# Minibinder design against a thioesterase domain-containing protein

The target was a thioesterase domain-containing protein from leotiomyceta.

Target sequence: MSSELQQVLKVWDRIKANSPIYAFLLSDVYIYEAKTGVFHARLQVAPHHLNSKGTLHGVFSACVTDWAGGLAIATHGHDSTGVSTDIHVNYLSTATTGDWLEIEGRADKVGRTLSFTTVTISKKTESGQSVVAKGSHTKFLKTK

Starting binder sequence: SRFASDEAALTALRDLIALLADDMPNGTIRFSTPDPEERRAMRRAHVRRFGDPIKVGNVTVIFS

The predicted pose of the binder on its target:
């Protein structure tokens, strides 16, 4: 297990314990890889992730965008996840119960005070992957 | 739609934004979709409920 993955899991354990919405939506997430600037996770879509039409709720992708920003920063060794200044979620396609989601969180830039992160949520298909949503998340965190 | 427009869904959206904004004393949350009909419908429903500009506390919410 890389030191980056150990740090991501440590931060995840802490923020999951303090956030009922993270616990509700993301308790079954499996974070399996991290290196400086990027982590990877997967999650199978379950009924509690769905809207009334039986497709992945927009709330889920927004929550993942918020969540992934802090964990992407953690790949740089930071314990704090900072405060958010901007969150943007772009809804590109849908998913439903049983689909496997791949989540890639990136710290595109970690500055002295502002960090710029992105997340890509994809589902596996016969032809490879299809992008479900892309998010961006700007955080204020003074680094040492 | 990804965000249903009935009263319960509007309450759920506000509660989500409040939870997302617990780390966001001021700022912007933007939701985008390539379907302009869905975007206009969601914006109209939420403007009627929350006003224009759409504000939840100190956070501006944009559908684009």
């Amino acid at each position: 297990m890389s030191s980056e993955l150990q740090q991501v899991l440590k931060v995840w354990d802490r923020i999951k314990a303090n956030s009922p919405i993270y616990a509700f939506l993301l308790s079954d997430v499996y974070i399996y890889e991290a290196k400086t600037g990027v982590f990877h996770a997967r999650l199978q879509v379950a009924p509690h992730h769905l809207n009334s039409k039986g497709t992945l709720h927009g709330v889920f992708s927004a929550c993942v965008t918020d969540w992934a920003g802090g964990l992407a920063i953690a790949t740089h060794g930071h314990d704090s996840t900072g405060v958010s200044t901007d969150i943007h979620v772009n809804y590109l396609s849908t998913a439903t119960t049983g689909d496997w989601l791949e989540i890639e969180g990136r710290a595109d830039k970690v500055g002295r005070t502002l960090s710029f992160t992105t997340v890509t949520i994809s589902k596996k298909t016969e032809s490879g992957q299809s992008v479900v949503a892309k998010g961006s998340h700007t955080k204020f965190l003074k680094t040492k | 739609s990804r965000f249903a427009s009935d009263e319960a869904a509007l309450t759920a959206l506000r509660d989500l934004i409040a939870l997302l904004a617990d780390d966001m004393p001021n700022g912007t949350i933007r939701f985008s979709t390539p379907d302009p009909e869905e975007r206009r419908a969601m914006r109209r429903a939420h403007v009627r409920r929350f006003g224009d500009p759409i504000k939840v506390g100190n956070v501006t919410v944009i559908f684009s």

Nothing here was measured: the structures were computed, and every statement about binding was inferred from them.

## The first strand and the loop before it

Asp23Ser/Thr28Tyr altered two binder residues. Asp23 lay near the like charge of target Asp66 and made a backbone hydrogen bond with target Ser84, while Thr28 paired its backbone with target Thr85 and Ile87. The mutant ranked level with the starting design, which remained the template. Ser23 only grazed target Val83 and Ser84, and Tyr28 kept the pairing, which needs no particular side chain. Relief of charge repulsion may have been offset by the lost hydrogen bond.

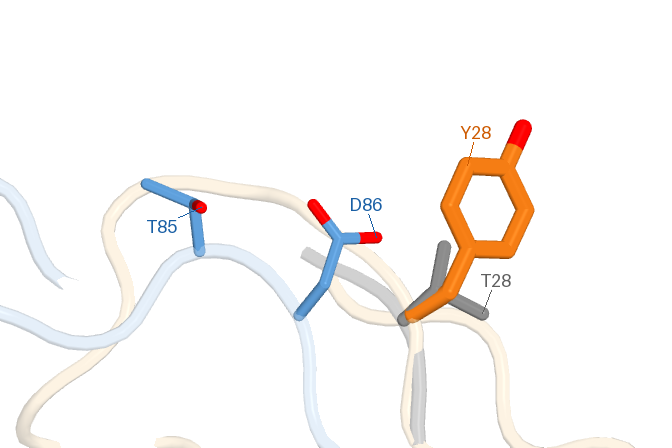
Thr28Tyr beside target Thr85 and Asp86, with the old side chain in gray, the new one in orange and the target's residues in blue. Here and below, any dashes link polar atoms that lie close in one sampled model; the text goes by what most predictions agree on, which may be fewer bonds.

Ile29Leu changed a binder strand residue that just brushed target Ile87. Predicted binding was essentially unchanged, and the template stayed. Leu29 rested more fully against Ile87, but exchanging these similar hydrophobic side chains apparently mattered little.

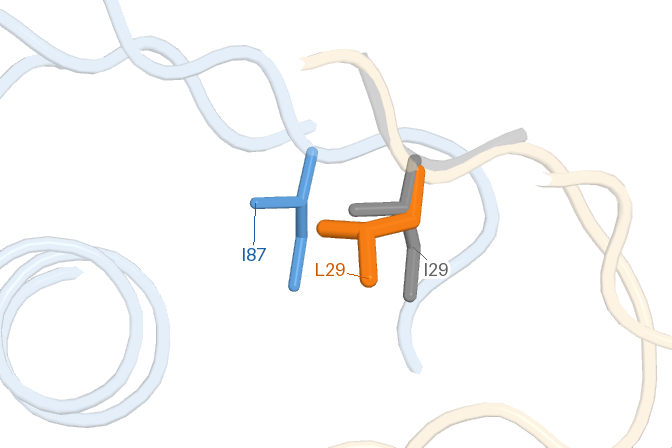
Ile29Leu next to target Ile87.

Asn26Gly removed a side chain from the binder loop leading into the strand, where Asn26 had faint contact with target Ser84 and Thr85. This mutant ranked far higher and became the template. Gly26 touched those residues just as lightly, and binder Asp23 lost its backbone bond to Ser84, so contacts did not explain the gain. Glycine tolerates unusual backbone angles and may have eased the turn.

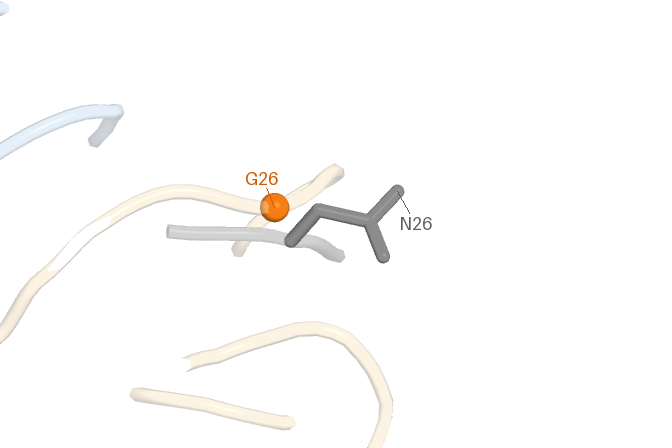
Asn26Gly, with no target residue close enough to be drawn.

## The first helix and the binder's loops

In the binder's first helix, Leu13Gln replaced a leucine lying against target Val59. The change was predicted to diminish binding and was dropped. Gln13 hardly reached the valine, probably because a polar amide is a poor partner for a hydrophobic side chain.

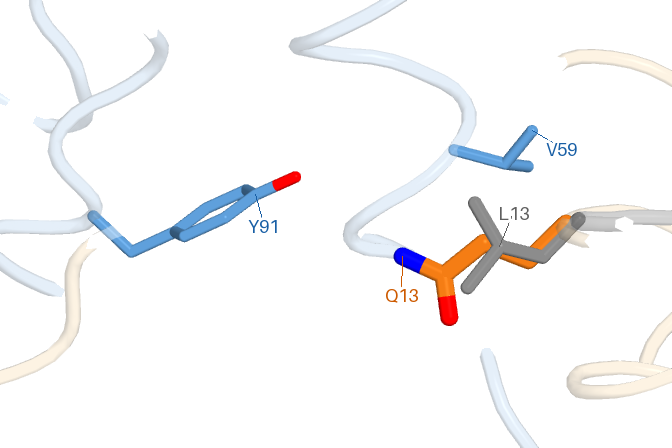
Leu13Gln with target Val59 and Tyr91.

Arg2Asp/Ser64Asp put an acidic residue near each end of the binder. In the template, neither Arg2 nor Ser64 had a lasting contact with the target. The pair scored above the template and was carried forward. Asp2 settled against target Lys53, Asp64 stayed unengaged, and binder Ala9 lost contact with target His57. A negative charge plausibly suited the nearby lysine better than a positive one, though neither change was tried alone.

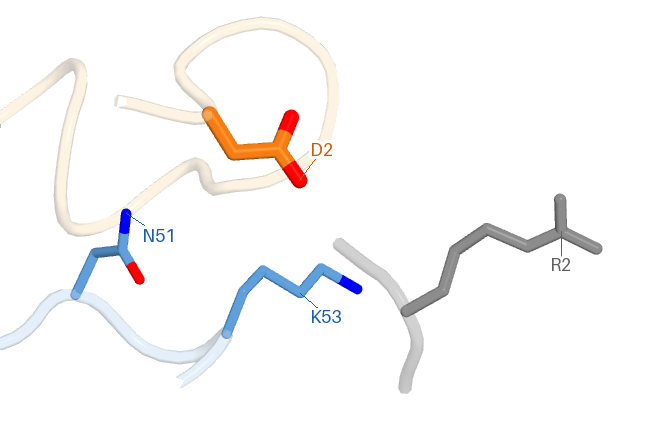
Arg2Asp near target Asn51 and Lys53, with the old binder laid onto the new pose.

Leu19Gln changed a binder helix residue that leaned on target Ile21. The mutant was expected to be a weaker binder and was set aside. Gln19 merely skimmed target Ser19 and Ile21, suggesting that this spot also preferred a nonpolar partner.

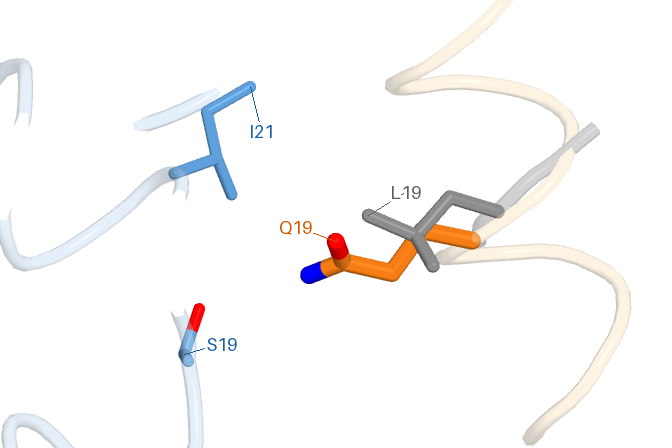
Leu19Gln beside target Ser19 and Ile21.

Pro25Asn replaced the binder loop proline that sat against target Val83. It ranked lower, and the proline was retained. Asn25 made only glancing contact with target Val83 and Ser84. The ring had probably supplied both a nonpolar surface and stiffness in the loop.

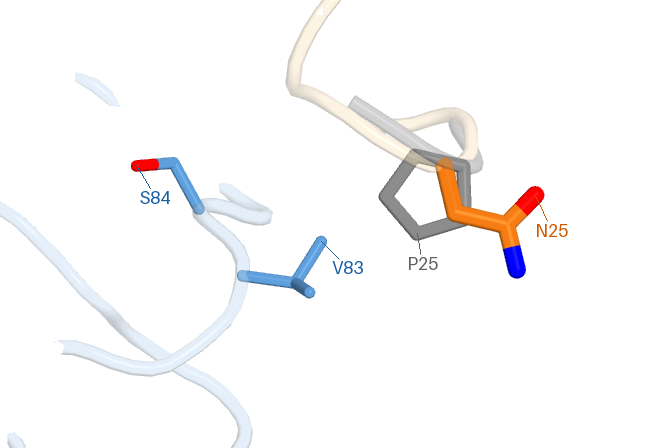
Pro25Asn with target Val83 and Ser84.

## Side chains facing the target's strand and helix

Ser32Arg/Thr33Ala altered the end of the binder strand. Ser32 hydrogen-bonded to target His88, lay against Asn90 and paired its backbone with Val89 and Tyr91, while Thr33 scarcely touched that tyrosine. The mutant scored far below the template and was discarded. No reliable complex was predicted. Arginine may have been too bulky for the serine's place, but Thr33Ala could also have contributed.

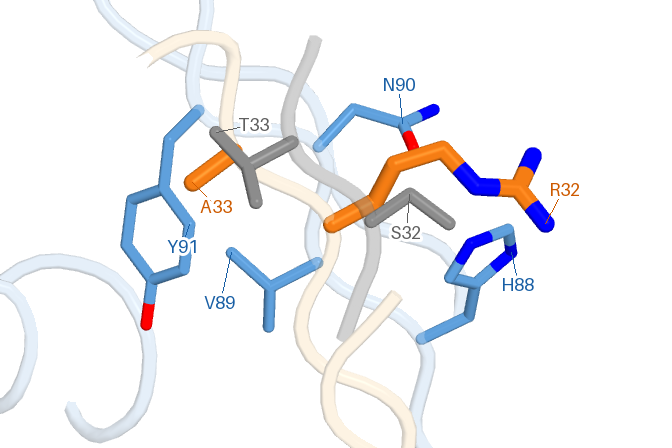
Ser32Arg/Thr33Ala along target His88, Val89, Asn90 and Tyr91.

Ala12Met/Met24Asp combined a helix change with a loop change. Binder Ala12 lightly touched target His57 and Val59, and binder Met24 covered target Ser84 and Thr85. Together the changes were predicted to diminish binding sharply, and neither was kept. The binder's placement became uncertain. Crowding by Met12 or an unwelcome charge at Asp24 could each have been responsible.

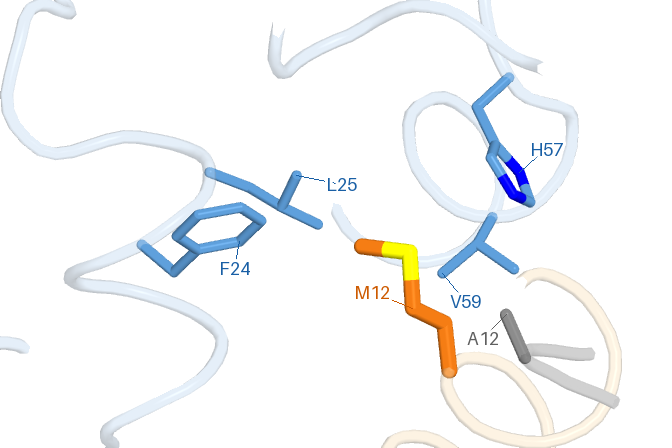
Ala12Met near target Phe24, Leu25, His57 and Val59.

Phe31Ala removed the aromatic ring that the binder strand laid against target Val89 and Tyr91. The mutant ranked far lower, leaving the template in place. It had no convincing bound arrangement. A methyl group could hardly fill the ring's space, so the change likely removed a hydrophobic anchor.

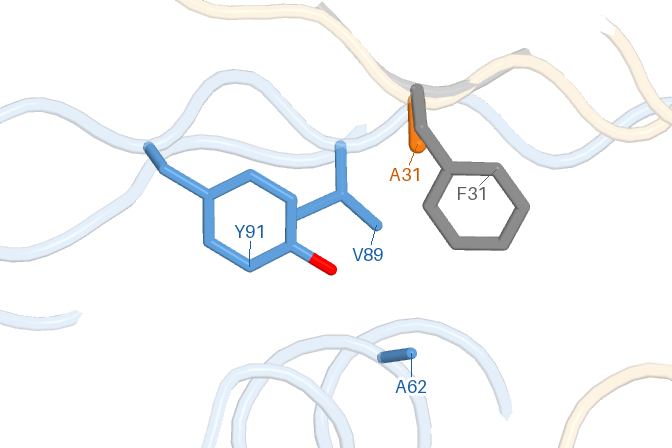
Phe31Ala with target Ala62, Val89 and Tyr91.

Leu20His changed the binder helix residue resting on target Asp66. A much weaker binder was expected, and the leucine stayed. The prediction gave no dependable binding position. Although histidine can hydrogen-bond to aspartate, its flat, polar ring probably fitted this space less well than leucine.

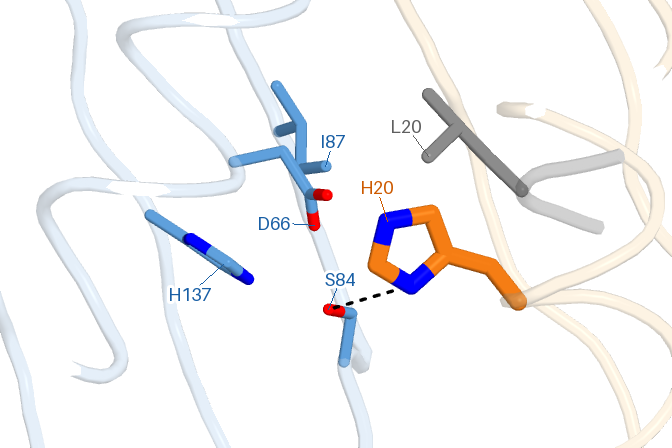
Leu20His among target Asp66, Ser84, Ile87 and His137.

## The N-terminal loop and other positions

Phe3Tyr added a hydroxyl to the binder ring that nestled against target Gly58 and Tyr91. This scored below the template and was not adopted. Tyr3 held no consistent target contact, although binder Ala9 and Leu16 gained contacts with target His57 and Cys63, respectively. The site may have lacked room or a partner for the hydroxyl.

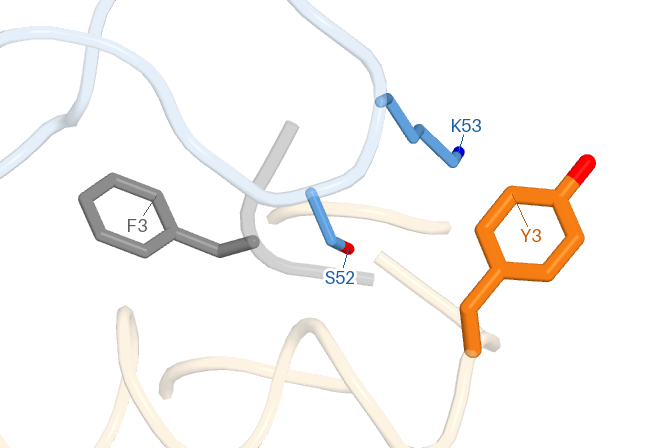
Phe3Tyr near target Ser52 and Lys53, with the old binder laid onto the new pose.

Phe3Met/Arg30Phe changed the same ring along with binder Arg30, which lay on target His88 and paired its backbone with Ile87 and Val89. The mutant fell far below the template in the ranking and was abandoned. No trustworthy complex emerged. Methionine may have been a poor substitute for the flat ring, or Phe30 may have suited His88 badly; the effects could not be separated.

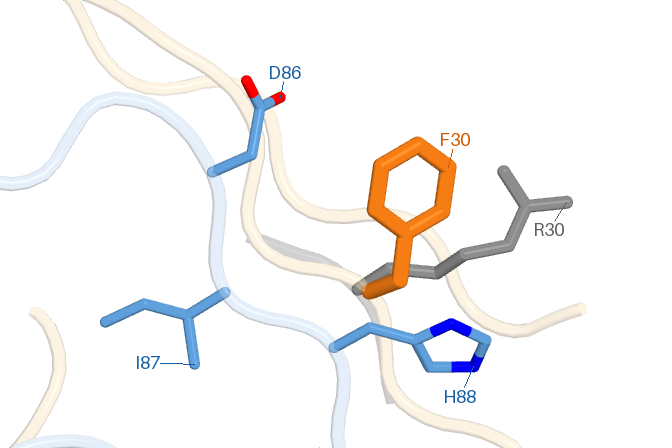
Arg30Phe beside target Asp86, Ile87 and His88.

Asp6Glu lengthened a binder loop side chain that hydrogen-bonded to target Ser52, including its backbone. The change was predicted to diminish binding greatly, so Asp6 remained. Glu6 only brushed target Ser52 and Lys53. Binder Phe3 also came away from target Gly58 and Tyr91, while binder Leu16 gained target Cys63. With the charge unchanged, the extra length probably spoiled hydrogen bonds that had positioned the whole loop.

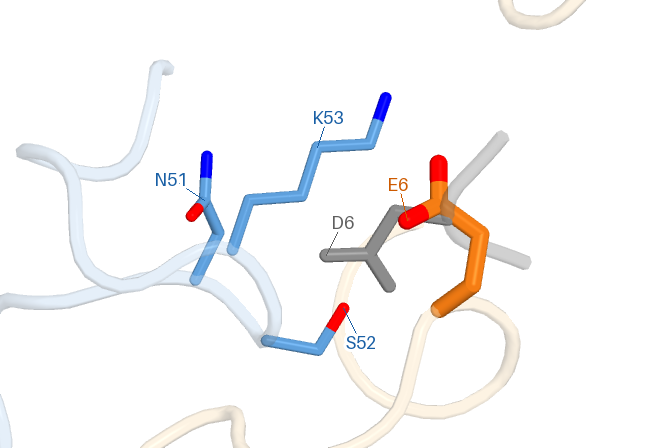
Asp6Glu with target Asn51, Ser52 and Lys53.

Arg14Gln/Ile54Pro changed a helix residue and a loop residue of the binder, neither in regular contact with the target. The mutant ranked higher and took over as the template. Neither new residue engaged the target, and binder Ile29 loosened its contact with target Ile87. The interface offered no explanation, though an effect on the binder's own fold was possible.

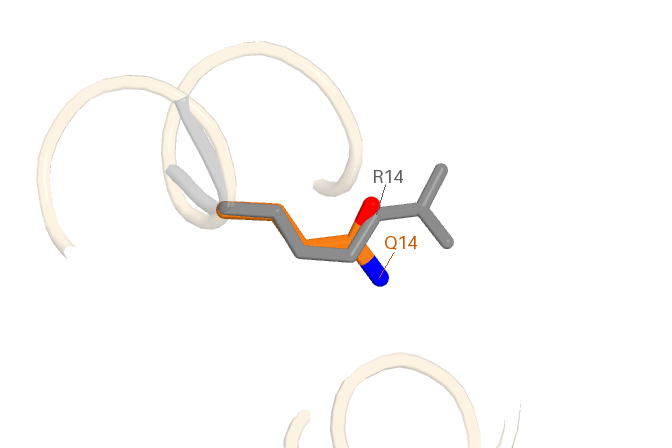
Arg14Gln, with no target residue near enough to be shown.

Asp2Asn/Ile29Leu revisited two binder positions, with Asp2 lying against target Lys53 and Ile29 only just touching target Ile87. The pair was predicted to boost binding, and both changes were kept. Asn2 hydrogen-bonded through backbone atoms with target Asn51 and Gly58 and lay against Tyr91, while Leu29 pressed on Ile87. Binder Ser1 gained hydrogen bonds with target Asn51 and Thr55, and binder Phe3 reached target His57. Since Ile29Leu alone had been neutral on an earlier template, a neutral amide letting the N-terminus tuck in was the likelier cause, though unproven.

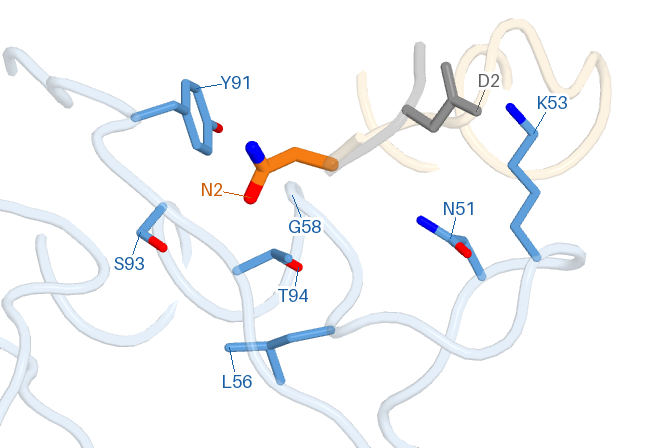
Asp2Asn among target Asn51, Lys53, Gly58 and Tyr91.

## The complex as a whole

The best design carried Arg2Asn/Arg14Gln/Asn26Gly/Ile29Leu/Ile54Pro/Ser64Asp. It ranked far higher than the starting design, and its interface was predicted with confidence.

Final binder sequence: SNFASDEAALTALQDLIALLADDMPGGTLRFSTPDPEERRAMRRAHVRRFGDPPKVGNVTVIFD

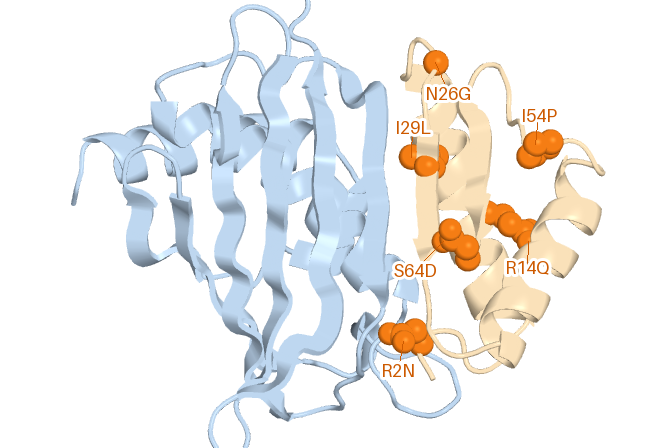
The whole final complex, with the target in pale blue, the binder in pale orange and side chains that differ from the start as orange spheres.

## What the predictions favor

The predictions favored a binder strand, residues 28 to 32, paired by its backbone with target Thr85 through Tyr91. It needed a large hydrophobic side chain at 31, where phenylalanine covered target Val89 and Tyr91. Positions 28 and 29 tolerated the changes tried. Binder Met24, Arg30 and Ser32 seemed safest left alone, although each was changed only as part of a pair.

The binder helix was best served by leucines at 13, 19 and 20, where polar replacements all ranked lower. The loop after it favored Pro25 against target Val83 and a glycine at 26.

In the binder's N-terminal loop, the predictions favored phenylalanine at 3 against target Gly58 and Tyr91, the short Asp6 bonded to target Ser52, and probably asparagine at 2. Even small additions there, a hydroxyl at 3 or a methylene at 6, were predicted to weaken binding and are best avoided.